Interviewer: The target is adenylyl-sulfate kinase, with this sequence: MPLRSEVLFIGGRSGVGKSAAAFELHARLSSLGIAHAVIEGDTLDLAFPPPWEHHLAERNLAAVWANYRALGYRRLIYTNTVSVRFTDQLAAAMGDDPVVTAALLTSSDRTAAERLATRIQGSDLQEHQDRSSVAALELEERTPDRVPRIDTDGRSVREVADILLDLTGWAADPAPAPPAPAIQRPAGRPR

The starting minibinder is: NKEKEIKETLDKLEKIFAFLSRKYSQFKTGKADFKNPYDLKEFLDAFELFLKYFKKFLKELKQ

Modelled complex:
Amino acid sequence: MPLRSEVLFIGGRSGVGKSAAAFELHARLSSLGIAHAVIEGDTLDLAFPPPWEHHLAERNLAAVWANYRALGYRRLIYTNTVSVRFTDQLAAAMGDDPVVTAALLTSSDRTAAERLATRIQGSDLQEHQDRSSVAALELEERTPDRVPRIDTDGRSVREVADILLDLTGWAADPAPAPPAPAIQRPAGRPR
Amino acid sequence: NKEKEIKETLDKLEKIFAFLSRKYSQFKTGKADFKNPYDLKEFLDAFELFLKYFKKFLKELKQ
């Protein structure tokens, strides 16, 4: 029987360090020889006009995950600002009844503002900081209480990634390698 | 305590109001457009959140 799929949903406001934590977790899992995939969900339905009535993020997740699953991947890291609010819908879209783990990364306004200041320059910075502050309030209000919060204030990216790793249990139960590598080069582009 | 809860709710209202005021100014100057669905949704979602916390504030004052 094939192994049951597993997913870690990481949510959080802009400036909280979601992508950095996911990439650090990816590096840690890779060094441990643990097979996994990473999907940055915030771009799956970023379009104009917005495709909100078409459930495009879910449809794209289904298509992308199907490609990974066909190669034998069974563990997914999925980042999206609001993913932790919609875990049932996202897990259903994966189509293979995955074991779901979710975490909401949190930070103070000060920490998020400082991180945004390192990436965004000029007059747009304050607008992004204000938007992030409102997003944090919305996530606090709408994320189910059962979803663990991981405070990123005073923690390094490595410390956050270690907490995420422990939450999944993946280090204690390494998945087998994919059944067959499709591409032996580090960046897989079909020729 | 109640006083701490009221202050926390006011802080949240202040943050949301700052965002709403900025967005409103952007609509007036043409930096944002009601015909742009992203601008409109962002404004309406923040306004809904403001109303929710404003109702919470009123409840806290009455107790």

Designer: All structures and outcomes here are model predictions, and experiments might show something different.

Interviewer: Round one edits the binder's first helix: K to R at position 12 and K to Q at position 15. Both lysines lie against target L137, with K12 forming a salt bridge to E140 and K15 to D109. What happens?

Designer: The design ranks far worse, with no reliable placement on the target. Arginine keeps the positive charge and glutamine doesn't, so I suspect the loss of the D109 pairing, though either edit could contribute.

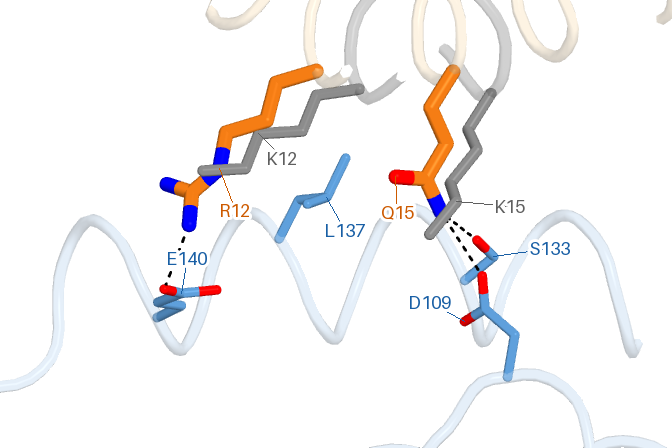
K to R at 12 and K to Q at 15 near target D109, L137 and E140, with old side chains gray, new ones orange and target residues blue. In every panel, a dashed line is a polar contact in that particular model; some don't hold up in repeat predictions, and the text doesn't count them.

Interviewer: Next, from the starting design again, R to G at position 22 and Q to G at position 26. R22 touches target Q126 and E127 and pairs with D130, while Q26 hydrogen-bonds to E127.

Designer: The ranking hardly moves. Neither glycine keeps a lasting contact, and binder K12 loses its bridge to E140, so these polar links seem dispensable. The start remains the reference.

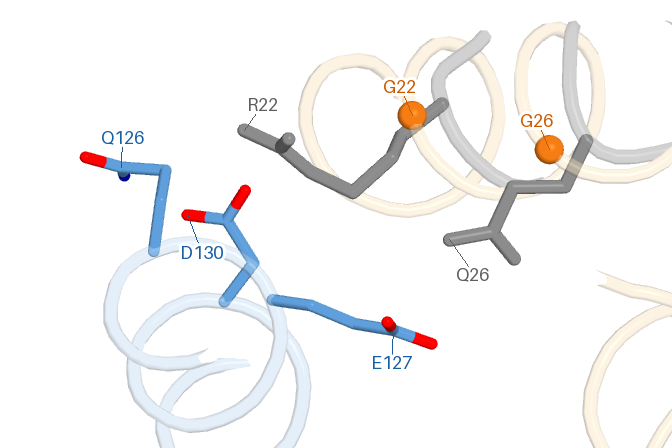
Glycines at 22 and 26 beside target Q126, E127 and D130.

Interviewer: What about K to L at position 12, the lysine by target L137 and E140, with F to D at position 19? F19 rests against target D130, R131 and V134.

Designer: A large predicted loss, with no trustworthy pose. Aspartate removes a broad nonpolar surface and puts negative charge near D130, a plausible cause, but the leucine's effect can't be separated.

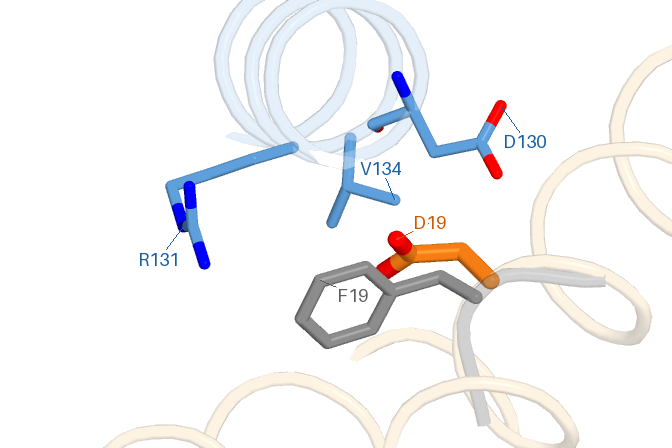
F to D at 19, overlaid on the earlier design's pose, with target D130, R131 and V134.

Interviewer: Round four pairs K to R at position 12 with K to G at position 15, again replacing the partners of target E140 and D109.

Designer: It ranks lower. The binder shifts, with R12 keeping the L137 and E140 contacts while G15 only grazes V134. That points toward the missing D109 bridge, although the contacts don't explain why glycine costs less than glutamine.

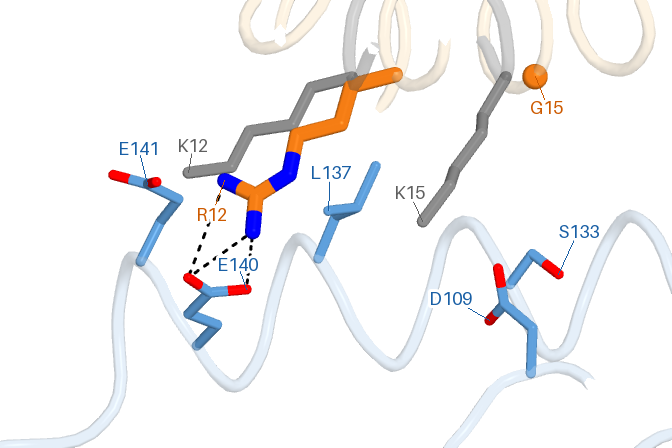
K to R at 12 and K to G at 15 near target D109, L137 and E140.

Interviewer: Now K to H at position 15 and, in the second helix, L to N at position 49. K15 reaches target D109 and L137, and L49 sits against L137 and E138.

Designer: Predicted binding is much weaker, and the pose is uncertain. Histidine is shorter than lysine and mostly neutral, while asparagine makes a nonpolar contact polar. Either could undermine the packing around L137.

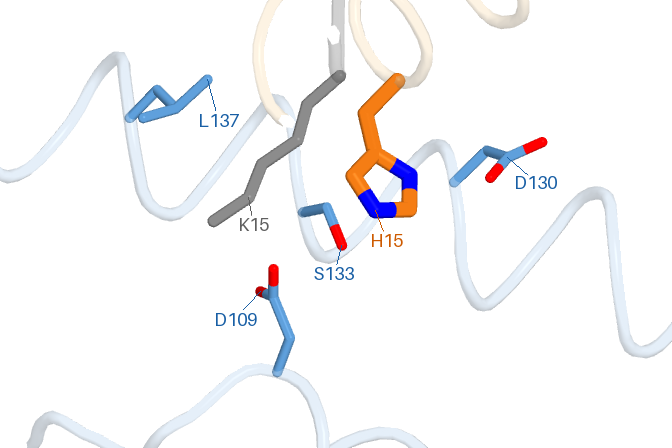
K to H at 15 among target D109, D130, S133 and L137.

Interviewer: Further back along that helix, K to R at position 41 and E to S at position 42? K41 leans on target W52, and E42 forms a salt bridge with R131.

Designer: The modelled interaction gets weaker. R41 still meets W52, but serine has no stable contact, and binder P37 loses touch with W52. Giving up the charged partner for R131 probably contributes.

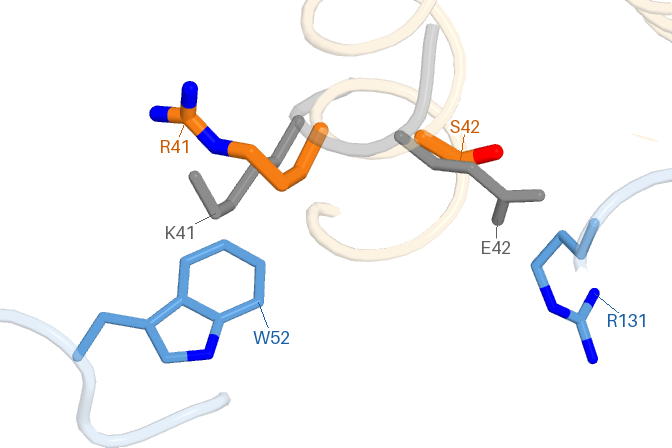
K to R at 41 and E to S at 42, with target W52 and R131.

Interviewer: And with K to H at position 41 and E to D at position 42, replacing those same partners of W52 and R131?

Designer: This also ranks worse. H41 touches W52 and D42 keeps the salt bridge, but no longer lies against R131 as glutamate does. Charge alone may be insufficient, with side-chain length mattering at either position.

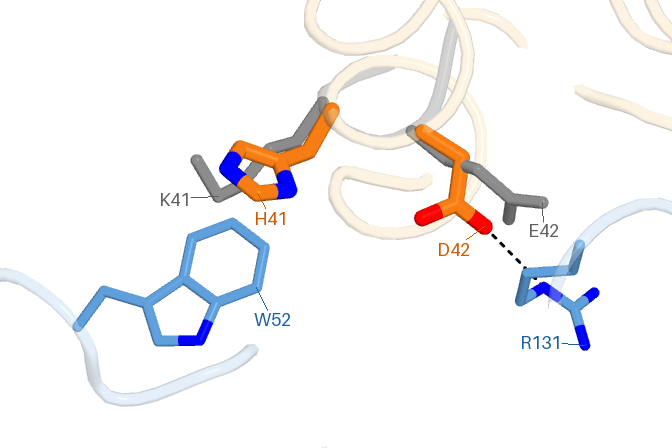
K to H at 41 and E to D at 42 beside target W52 and R131.

Interviewer: Round eight is I to M at position 16 and Y to I at position 53. I16 contacts target L137, and Y53 hydrogen-bonds to E141.

Designer: Essentially a tie, so the reference stays. M16 reaches V134 as well as L137, and I53 rests on E141 without the hydrogen bond. Binder K12 gains a bridge to E141 while R22 and P37 lose some packing, so the changes may cancel.

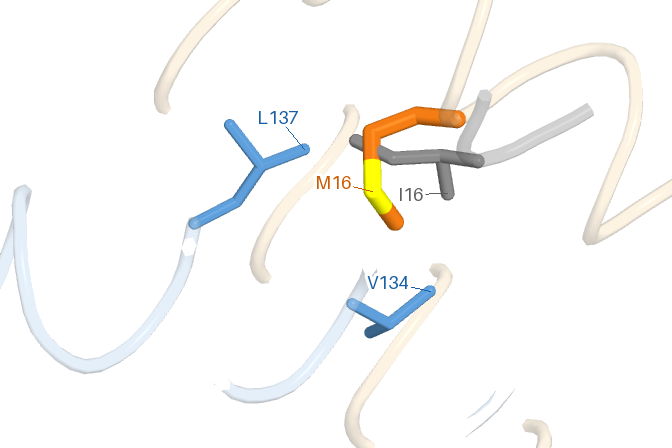
I to M at 16 next to target V134 and L137.

Interviewer: Then A to T at position 18 in the first helix and K to R at position 56 in the second. Neither old residue touches the target consistently.

Designer: A predicted gain, and this becomes the reference. R56 forms a salt bridge with target E141, while T18 just brushes D130. Arginine's longer reach and broad charged tip are the likelier explanation, though neither edit is tested alone.

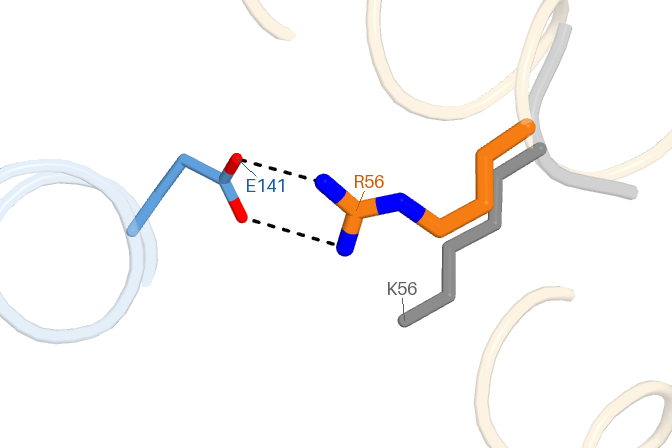
K to R at 56 with target E141.

Interviewer: On that reference, L to W at position 49 and Y to H at position 53? The leucine contacts target L137 and E138, and the tyrosine bonds to E141.

Designer: The ranking falls sharply, and no dependable pose emerges. Tryptophan may be too bulky for the space against the target helix, though histidine could share the blame.

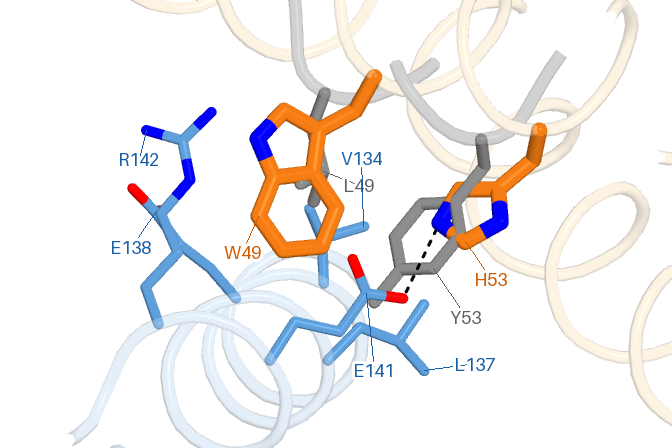
L to W at 49 and Y to H at 53 near target L137, E138 and E141.

Interviewer: Round eleven has F to E at position 19 and R to Q at position 22. F19 covers target D130, R131 and V134, and R22 pairs with D130.

Designer: Predicted binding is far weaker, without a convincing placement. Since glycine at 22 is tolerated in round two, suspicion falls on position 19, where an acid again replaces the ring beside D130.

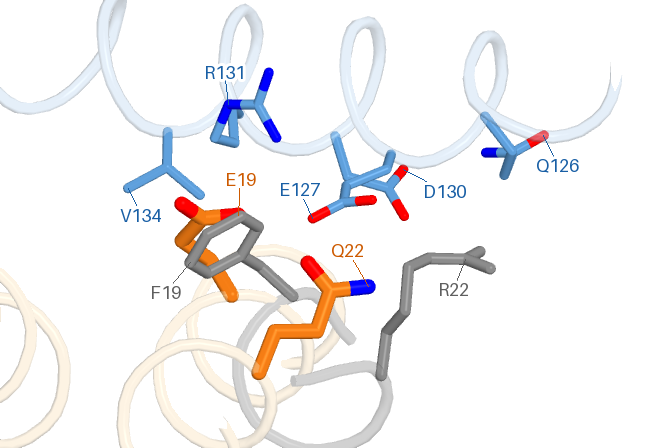
F to E at 19 and R to Q at 22 facing target E127, D130, R131 and V134.

Interviewer: Next, K to L at position 52 and Y to F at position 53. Binder K52 forms a salt bridge with target E141 but sits near the positive R142, and Y53 hydrogen-bonds to E141.

Designer: The modelled interaction gets stronger, making this the new reference. L52 and F53 both lie against E141, and binder K12 loses its E140 bridge. Relieving repulsion from R142 and adding nonpolar packing may outweigh the lost polar bonds, especially with R56 still pairing with E141.

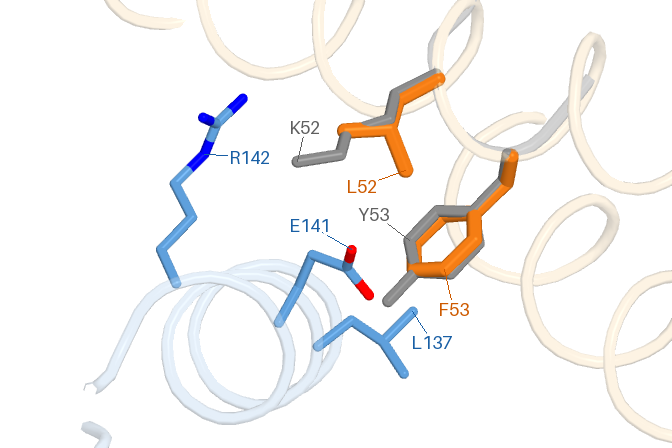
K to L at 52 and Y to F at 53 by target L137, E141 and R142.

Interviewer: From there, L to Y at position 49 and R to I at position 56, replacing the contact with target L137 and E138 and the bridge to E141?

Designer: It ranks much lower, and its position on the target is unresolved. Tyrosine may crowd a site suited to leucine, while isoleucine can't balance E141's charge. Both are plausible causes.

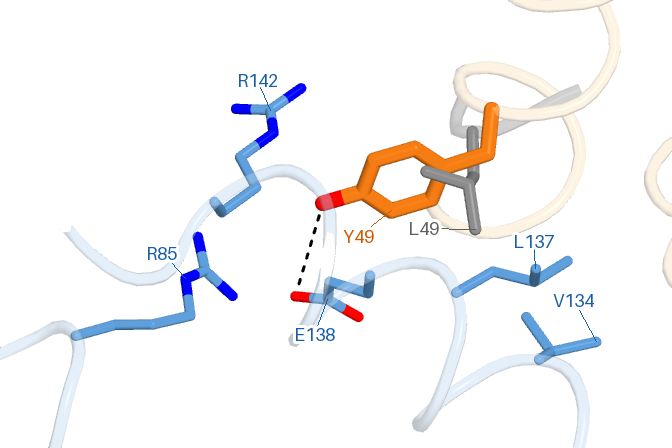
L to Y at 49 among target V134, L137, E138 and R142.

Interviewer: In the binder's connecting loop, A to K at position 32 and F to I at position 34? Neither has a persistent target contact.

Designer: No real change in rank, and the reference stands. K32 gains a salt bridge to target E127, while I34 stays out of contact. A bridge from a loop may be too exposed to add much.

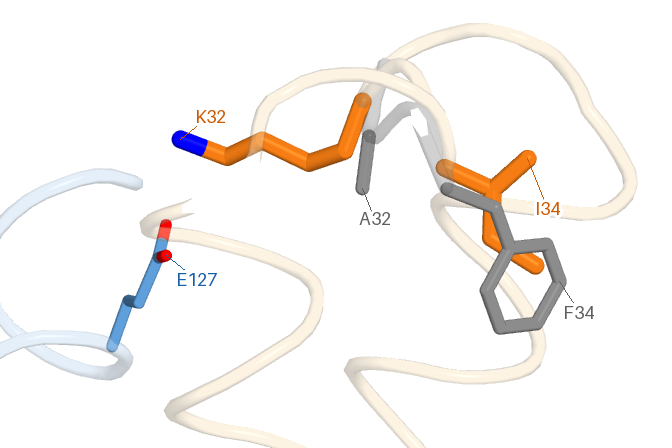
A to K at 32 and F to I at 34, with target E127.

Interviewer: Now Y to F at position 38 and E to Y at position 48. Y38 hydrogen-bonds to the backbone of target A47 and nestles against A47, F48, P50 and W52. Binder E48 pairs with R142.

Designer: That gives a predicted loss. F38 touches only P50 and P51, Y48 scarcely reaches R142, and binder K41 loses W52. The hydroxyl probably holds the ring in place on the target loop, but the lost salt bridge could matter too.

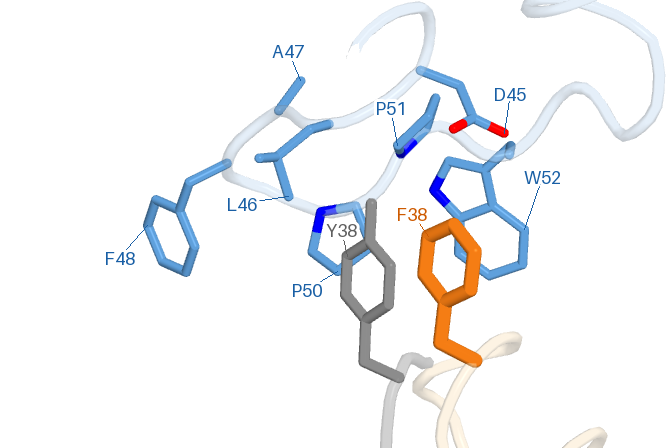
Y to F at 38 against target A47, F48, P50, P51 and W52.

Interviewer: Which design ranks highest overall?

Designer: The one from round twelve, carrying T18, L52, F53 and R56. It ranks far better than the start, with a confidently predicted interface: NKEKEIKETLDKLEKIFTFLSRKYSQFKTGKADFKNPYDLKEFLDAFELFLLFFKRFLKELKQ

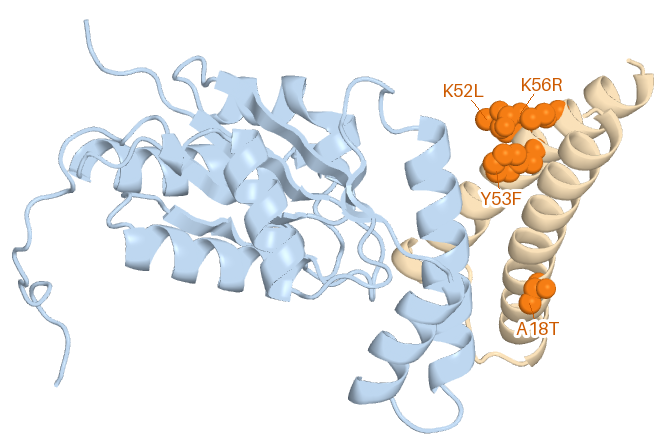
The final complex, with the target pale blue, the binder pale orange and side chains that differ from the start as orange spheres.

Interviewer: So what does this target want from a binder?

Designer: The predictions favor nonpolar packing along the target helix from D130 to E141, using binder F19, I16 and L49, with L52 and F53 against E141. Around that, they favor long charged side chains: binder K15 for D109, E42 for R131, E48 for R142 and R56 for E141. Binder P37, Y38 and K41 cover the patch from target A47 to W52, apparently helped by the tyrosine's hydroxyl. Positions 22, 26, 32 and 34 look more forgiving.

They disfavor acids at 19, bulky rings or asparagine at 49, neutral replacements at 15, shorter residues at 42 and perhaps positive charge at 52 near R142. Since the edits come in pairs, each single-position preference remains an inference.